Client: The target is a SnoaL-like domain-containing protein from Hyphomicrobiales: MPGLDIREIVRAANDRWNAAFNSGDAAAVAALYTSDGTVLPPDHAVVKGTAAIADFWAGFISAGVKDHDIELLDAQDGGDMAYSSGKWWATGLGEDGKALRFEGTIVTIFRRQPDGSWKTCLHTWN

The starting antibody Fv, numbered sequentially along each chain, is: VH: EVQLVQSGAEVKKPGESLKISCKGSGYTFTKYFIGWVRQMPGKGLEWMGDISPKFGVTYYSEKFKVQVTISADKSISTAYLQWSSLKASDTAMYYCARNGLLSGSKDDYWGQGTLVTVSS VL: DIVMTQTPLSLSVTPGQPASISCRSSQSLSPFLGFNTLHWYLQKPGQSPQLLIYEISKRYEGVPDRFSGSGSGTDFTLKISRVEAEDVGVYYCMQHTLFSGTFGQGTKVEIK

This is the structural model for those sequences.
């Protein structure tokens, strides 16, 4: 959008990702990535392409991870690419129904699309 | 009580197809993954793959991804392991196990095993 | 894939004596959403595997307190303070993510 700073663009992208994930829609999550998008989870896996990314997030959705959110720390505009850092958290249900909280830090790289939208091309966290 | 009950022992010839089953009860089937584990005679345990019954998505060990098909029918709380063409080297005990997911991905409940014997 | 290496592969123990089994991972285990940690299983003769220790050091329900797990990074240990006849079987360490899993080779524990 003309006139928006990169922090607002990244915040909106994070909001769309959180909404898709928290609605339990793995295909909608994967649609937020570029066709060559890459997810680098902490277990050293490399998940590349929207089909593999959908399967990856479906696993966590199926496991009951929910209430995902991100606090944006920094966002930098690089023209057709941008990067951001943040803090993330989520909840889940453990054995005997006890609530679990997960949290960490996240780096996301976005690429501007020909239609002016922004999609995630690289996503990593700890 | 959580239970995983597997189909009975099989004696087959090379080239035949086979589908063995693992039925879960006593819990919400779609909230857990089901994994398959092979144990060749006198050998250790080998993880073959997992399935998410909710989505039907399967995750295979590289060793097994072209050798077997893992599937599930969530309407009857059952996971399957199948071969299109058995080999003598498929002779083994096959276990299913429930994966505890967010509790360290531990395999907390195991089926009794299905012995598959493939011989001429 | 992560490789899990157990030592020793076989252990012959006099009843009442301690036993120690080592498991080494090819990569440091980094917890993610409550998994990517290490478990220990026991397969008694003629039985299905059973969970013994989960998340490195937590004893599963019903497991006697003579069993303990410890370790961090790439090095993990299962100890049996006093081996009993009922402890005979093959012990496996295992690392399991939501999407993949790896057992160690197994350690056969026998009574002398």
């Amino acid at each position: 959008m003309p006139g928006l700073d990169i922090r607002e663009i990244v915040r909106a992208a994070n909001d769309r990702w959180n909404a898709a994930f928290n609605s339990g829609d793995a295909a909608a999550v994967a649609a937020l990535y570029t066709s060559d998008g890459t997810v680098l989870p902490p277990d050293h896996a490399v998940v590349k392409g929207t089909a593999a990314i959908a399967d990856f997030w479906a696993g966590f959705i199926s496991a009951g991870v929910k209430d995902h959110d991100i606090e944006l720390l920094d966002a930098q505009d690089g023209g057709d690419m941008a990067y951001s850092s943040g803090k993330w958290w989520a909840t889940g249900l453990g054995e005997d129904g006890k609530a679990l909280r997960f949290e960490g830090t996240i780096v996301t790289i976005f690429r501007r699309q020909p239609d002016g939208s922004w999609k995630t091309c690289l996503h990593t966290w700890n | 009580e959580v239970q995983l009950v597997q189909s009975g022992a099989e004696v087959k010839k090379p080239g035949e197809s086979l589908k063995i089953s693992c039925k879960g009860s006593g819990y919400t089937f779609t909230k857990y993954f089901i994994g398959w584990v092979r144990q060749m005679p006198g050998k250790g345990l080998e993880w073959m793959g997992d399935i998410s019954p909710k989505f039907g998505v399967t995750y295979y060990s590289e060793k097994f991804k072209v050798q077997v098909t893992i599937s599930a029918d969530k309407s009857i709380s059952t996971a399957y392991l199948q071969w299109s063409s058995l080999k003598a080297s498929d002779t083994a005990m096959y276990y299913c196990a429930r994966n505890g997911l967010l509790s360290g991905s531990k395999d907390d409940y195991w089926g009794q095993g299905t012995l598959v014997t493939v011989s001429s | 894939d992560i490789v899990m290496t157990q030592t020793p592969l076989s252990l012959s123990v006099t009843p009442g004596q301690p036993a120690s089994i080592s498991c080494r991972s090819s990569q440091s285990l980094s917890p993610f959403l409550g998994f990517n940690t290490l478990h220990w299983y026991l397969q008694k003769p003629g039985q299905s595997p059973q969970l013994l220790i989960y998340e490195i050091s937590k004893r599963y329900e019903g497991v006697p307190d003579r069993f303990s797990g410890s370790g961090s990074g790439t090095d993990f240990t299962l100890k049996i303070s006093r081996v009993e006849a009922e402890d005979v079987g093959v012990y496996y360490c295992m690392q399991h993510t939501l999407f993949s899993g790896t057992f160690g080779q197994g350690t056969k524990v026998e009574i002398k």

Consultant: All structures and binding effects here are computational predictions, not experimental measurements.

Client: Is the heavy Ser52→Glu variant a stronger binder?

Consultant: No, it is predicted to be weaker. The serine hydrogen-bonds to target Ser62. Glutamate may be too long for that spot, but the variant cannot be placed reliably enough to tell.

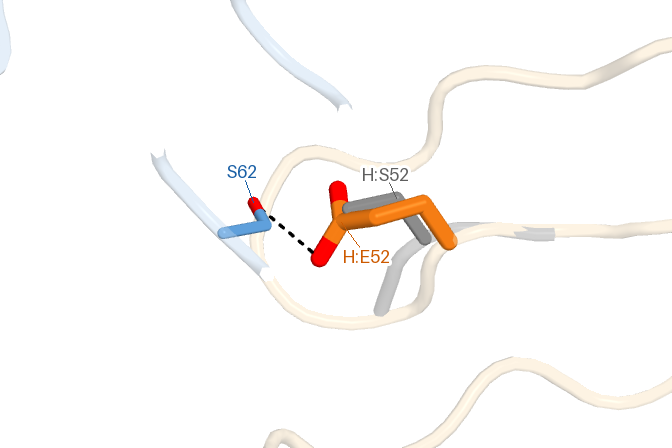
Heavy Ser52→Glu beside target Ser62, with the old side chain gray, the new one orange and the target blue. Here and below, any dashes link polar atoms that lie close in one sampled model; the description keeps to bonds found in a majority of the models.

Client: Does the heavy Phe55→Met variant hold the target more tightly?

Consultant: Seemingly yes, by prediction, so it becomes the reference, the design that subsequent swaps build on and are compared with. Both side chains lie against Ala58, Ile61 and Ser62 on a target helix; flexible methionine may follow that surface better.

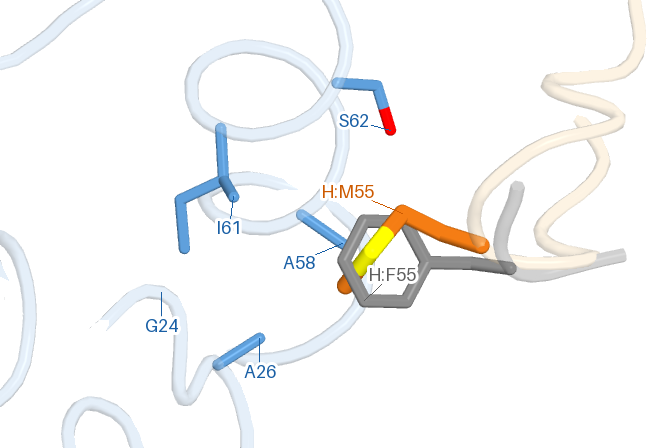
Heavy Phe55→Met with target Ala58, Ile61 and Ser62.

Client: Would one expect light Ser30→Val to bind less well than the reference?

Consultant: No, better binding is expected, and the swap is kept. Serine has no steady partner, whereas valine rests against target His44. That packing may outweigh the loss of light Gln27's hydrogen bond to the same histidine.

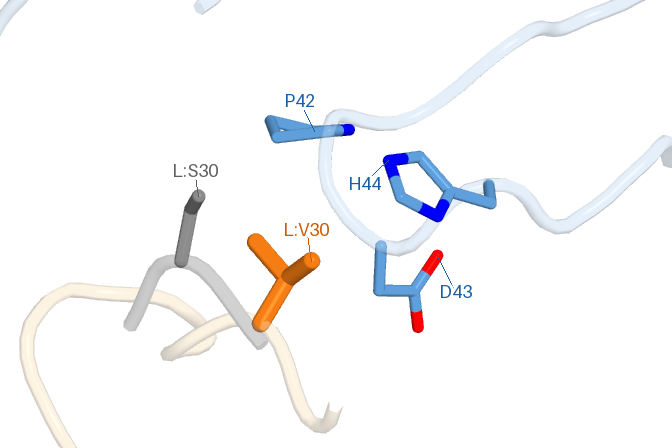
Light Ser30→Val with target Pro42, Asp43 and His44.

Client: After heavy Gly100→His, does binding go down?

Consultant: No, predicted binding goes up, making this the reference. Where glycine makes no stable contact, histidine reaches target Ala63 and Glu95, probably filling unused space. Heavy Ser103 also gains a hydrogen bond to that glutamate, and light Leu98 and Phe99 add packing.

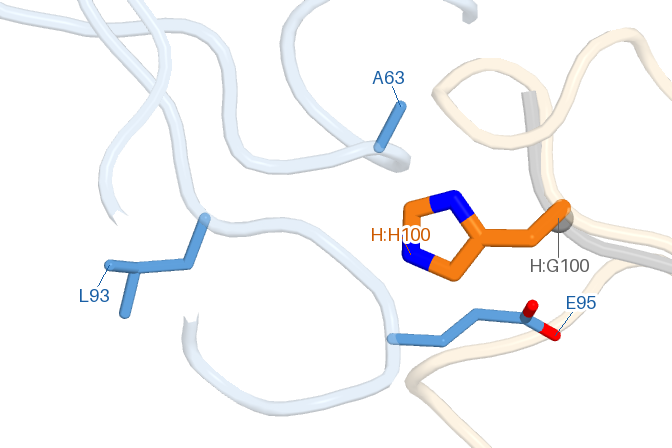
Heavy Gly100→His with target Ala63, Leu93 and Glu95.

Client: Is light Thr97→Ser a stronger binder?

Consultant: No, it is predicted to bind about as well, so threonine stays. Either residue only grazes target Asp43, suggesting that threonine's methyl group matters little.

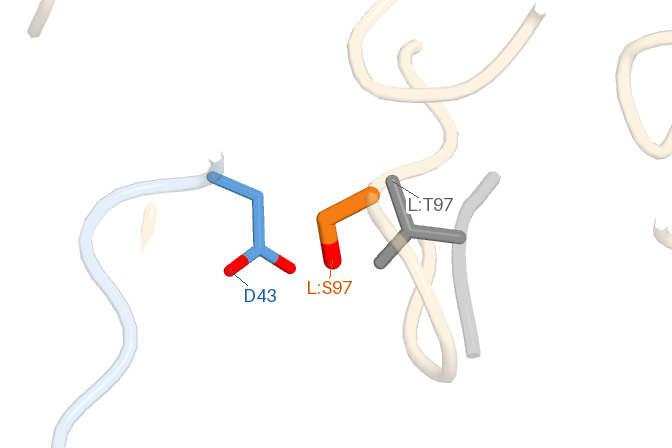
Light Thr97→Ser with target Asp43.

Client: Does heavy Leu102→Ile tighten the grip?

Consultant: Seemingly not; the modelled grip loosens. Leucine touches target Ala63, Val65, Leu100 and Phe102, while isoleucine keeps only Ala63 and Phe102. Branching nearer the backbone probably suits this hydrophobic patch less well, and leucine stays.

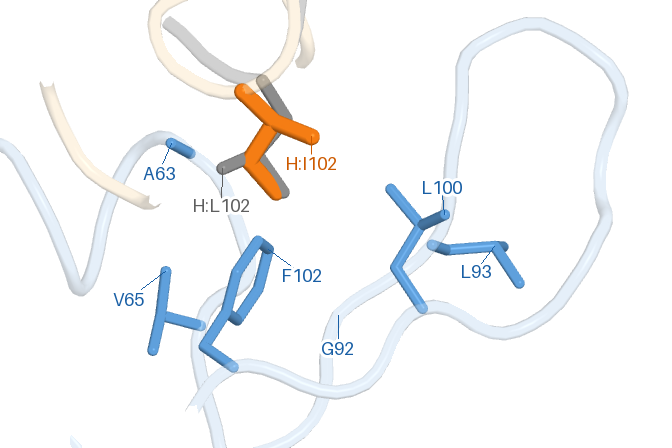
Heavy Leu102→Ile with target Ala63, Val65, Leu100 and Phe102.

Client: Would light Phe99→Asn be expected to bind less well than the reference?

Consultant: No, comparable binding is expected, and the reference stands. The ring sits against target Val47 and Phe56, while asparagine finds no lasting contact. The contacts don't explain why that loss is tolerated.

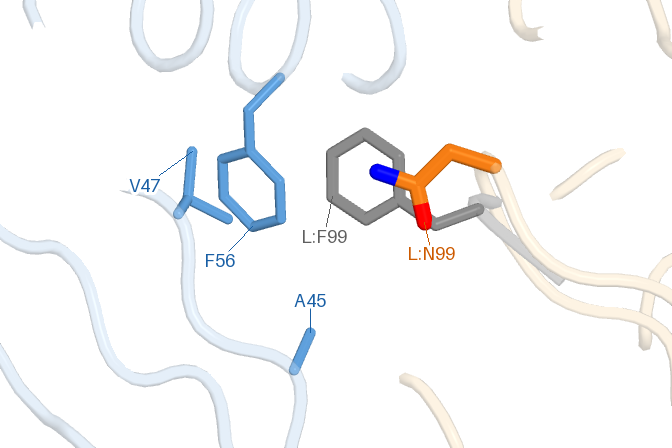
Light Phe99→Asn with target Ala45, Val47 and Phe56.

Client: Does binding drop after light Phe32→His?

Consultant: No, computed binding stays level, and the swap is not kept. Contacts with target Asp43 and Phe60 give way to ones with Pro42 and Asn126. Gains and losses here and elsewhere may cancel.

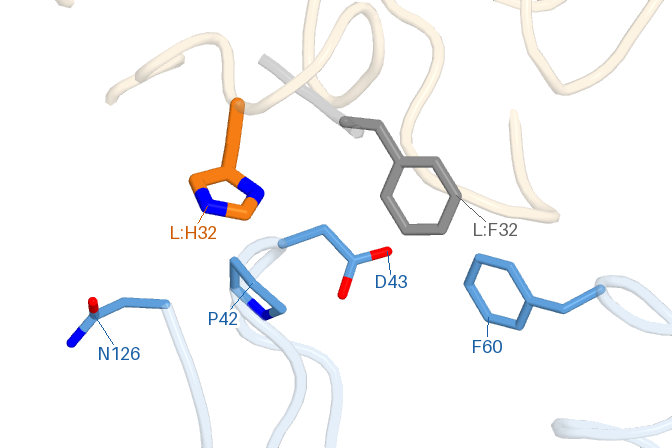
Light Phe32→His with target Pro42, Asp43, Phe60 and Asn126.

Client: Is the heavy Tyr32→Leu/Leu101→Phe variant stronger?

Consultant: No, its predicted binding is similar, so neither swap is adopted. Removing the tyrosine costs a hydrogen bond and packing with target Glu95. The phenylalanine keeps leucine's contacts with target Phe60 and Ala63 and adds Gly59, possibly compensating.

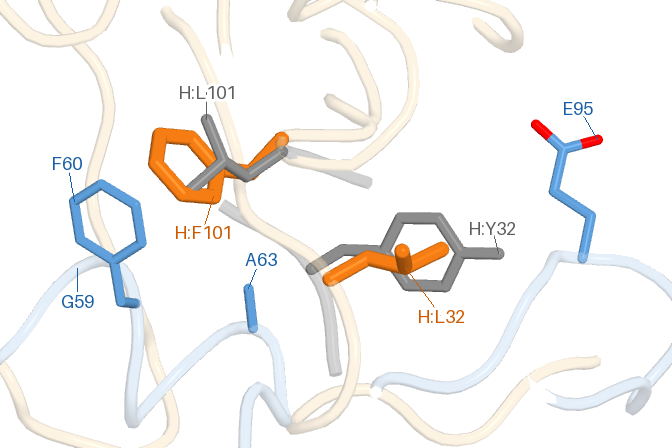
Heavy Tyr32→Leu/Leu101→Phe with target Gly59, Phe60, Ala63 and Glu95.

Client: Does light Phe35→Tyr hold on more tightly?

Consultant: Seemingly not; the predicted hold weakens, so phenylalanine remains. Both rings meet target Phe102, but heavy Phe33 and His100 lose contacts with the target helix. The added hydroxyl may sit poorly in hydrophobic surroundings and shift the fit.

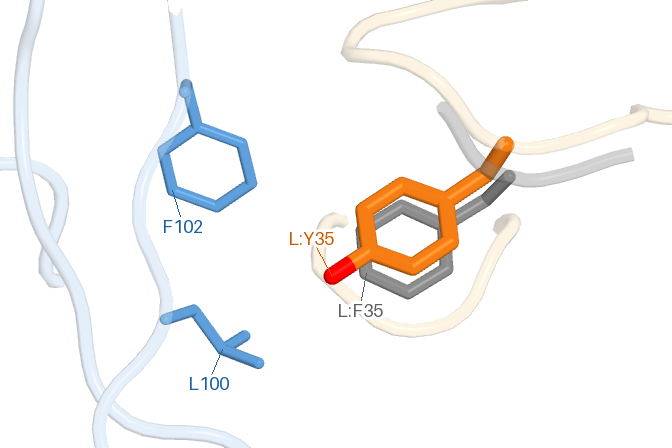
Light Phe35→Tyr with target Leu100 and Phe102.

Client: Would one expect heavy Tyr59→His/light Val30→Ile to bind less well?

Consultant: Yes, it is expected to bind less well, and both swaps are dropped. The tyrosine hydrogen-bonds to the backbone of target Asp55 and Gly59, whereas the shorter histidine merely brushes Asp55. Isoleucine, like valine, contacts target His44. The lost bonds are a plausible cause, though neither swap is isolated.

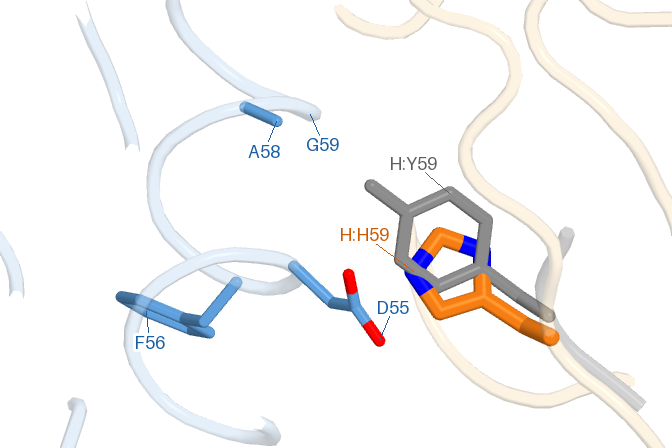
Heavy Tyr59→His with target Asp55, Phe56, Ala58 and Gly59.

Client: After heavy Ser103→Ile, does binding fall?

Consultant: Yes, it is predicted to fall, so serine stays. Isoleucine still touches target Glu95 but has no hydroxyl to bond with it. Heavy Tyr32 also loses its hydrogen bond there, and heavy His100 its packing. This carboxylate seems to prefer polar neighbors.

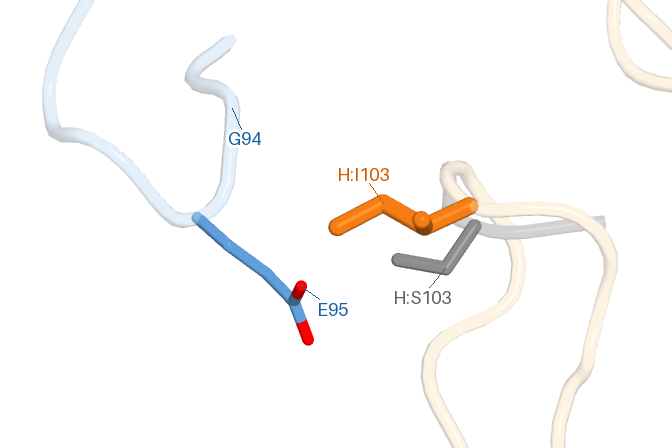
Heavy Ser103→Ile with target Gly94 and Glu95.

Client: Is heavy Lys106→Tyr a stronger binder?

Consultant: No, it is predicted to be far weaker, and lysine is retained. Lysine forms a salt bridge with target Glu95, which neutral tyrosine cannot do. That is a likely cause, although the variant's binding geometry is uncertain.

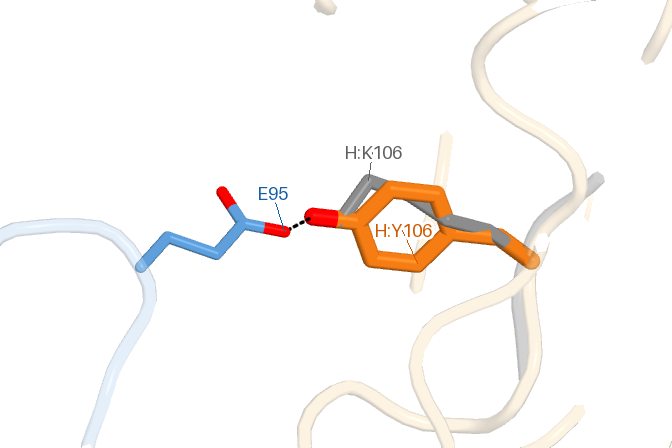
Heavy Lys106→Tyr with target Glu95.

Client: Does light Phe32→Ile/Phe99→Leu grip more tightly?

Consultant: Seemingly yes; the computed grip improves, and this becomes the reference. Isoleucine keeps the contacts with target Asp43 and Phe60, while leucine keeps target Phe56 but loses Val47. Light Val30 now reaches target Asp43 too. Smaller hydrophobic residues may let the loops settle better, but neither swap can take the credit alone.

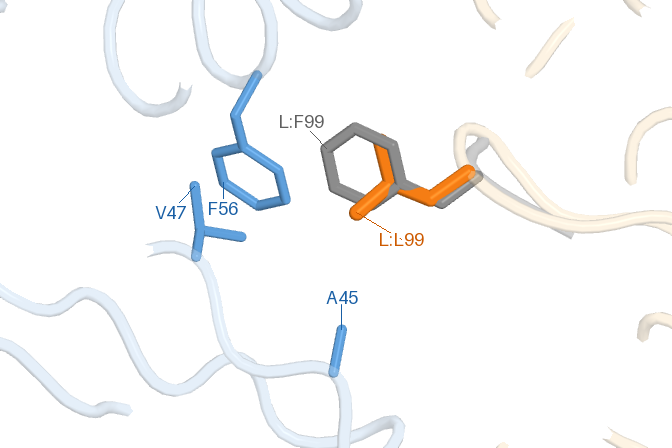
Light Phe99→Leu with target Ala45, Val47 and Phe56.

Client: Would heavy Val57→Arg/Lys106→His be expected to bind less well?

Consultant: Yes, it is predicted to bind far less well, so the reference holds. The valine leans on target Asp55 and the lysine pairs with target Glu95; the new residues have no dependable placement. Histidine is mostly uncharged, so a lost salt bridge again seems plausible, though the bulky arginine may contribute.

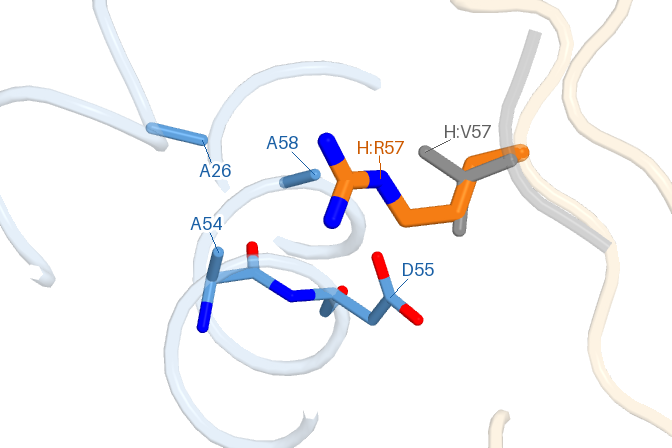
Heavy Val57→Arg, overlaid on the reference's pose, with target Ala26, Ala54, Asp55 and Ala58.

Client: Does binding go down with light Leu33→Trp?

Consultant: Yes, modelled binding goes down, and leucine stays. Tryptophan retains target Phe60 and Phe102 and adds Val65 and Trp88, but light Ile32 loses touch with target Phe60. The large ring may gain its contacts by crowding its neighbor.

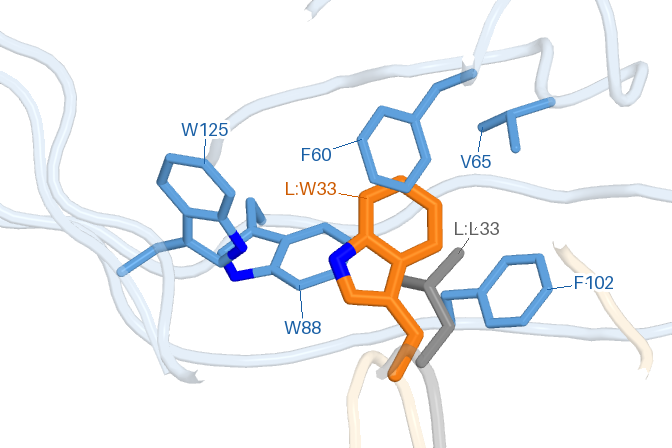
Light Leu33→Trp with target Phe60, Val65, Trp88 and Phe102.

Client: Is heavy Leu101→Tyr/Ser103→Leu a stronger binder?

Consultant: No, it is predicted to be much weaker and is set aside. Tyrosine keeps the contacts with target Phe60 and Ala63, but light Ile32 and Leu98 lose theirs with Phe60. Replacing the serine again removes its hydrogen bond to target Glu95. Crowding and the missing bond may both contribute.

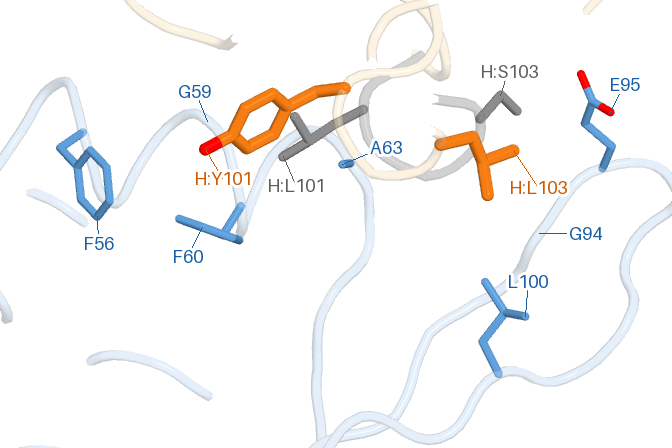
Heavy Leu101→Tyr/Ser103→Leu with target Phe60, Ala63 and Glu95.

Client: Which design comes out best overall?

Consultant: The one combining heavy Phe55→Met/Gly100→His with light Ser30→Val/Phe32→Ile/Phe99→Leu, predicted to bind far better than the start: VH: EVQLVQSGAEVKKPGESLKISCKGSGYTFTKYFIGWVRQMPGKGLEWMGDISPKMGVTYYSEKFKVQVTISADKSISTAYLQWSSLKASDTAMYYCARNHLLSGSKDDYWGQGTLVTVSS VL: DIVMTQTPLSLSVTPGQPASISCRSSQSLVPILGFNTLHWYLQKPGQSPQLLIYEISKRYEGVPDRFSGSGSGTDFTLKISRVEAEDVGVYYCMQHTLLSGTFGQGTKVEIK

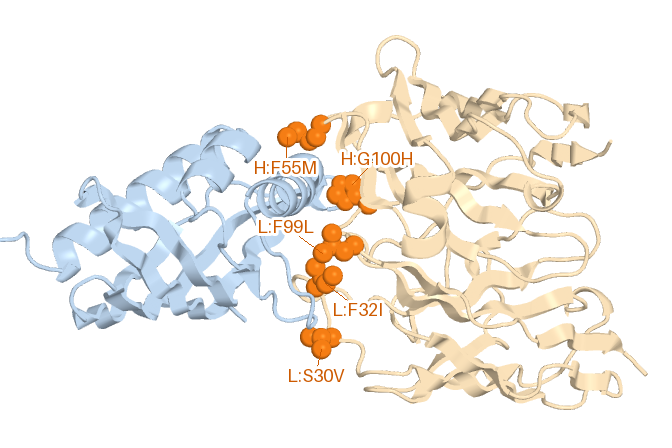
The final complex, with the target pale blue, the binder pale orange and side chains that differ from the start as orange spheres.

Client: What does this target want from a binder?

Consultant: The predictions favor polar partners for target Glu95: a positive charge at heavy 106 and a small hydroxyl residue at heavy 103. Along the target helix, they favor hydrogen bonds from heavy Ser52 and Tyr59, with packing from heavy Met55 and His100.

Around target Phe56, Phe60 and Phe102, they favor mostly medium-sized hydrophobic residues: leucines at heavy 101 and 102 and light 33, 98 and 99, alongside light Ile32 and Phe35. Light Val30 covers the target loop at His44, while light 97 and 99 appear more tolerant of change.

They argue against removing the polar partners, or placing glutamate at heavy 52, isoleucine at heavy 102, tryptophan at light 33 or tyrosine at light 35. Fit appears to matter more than extra contacts.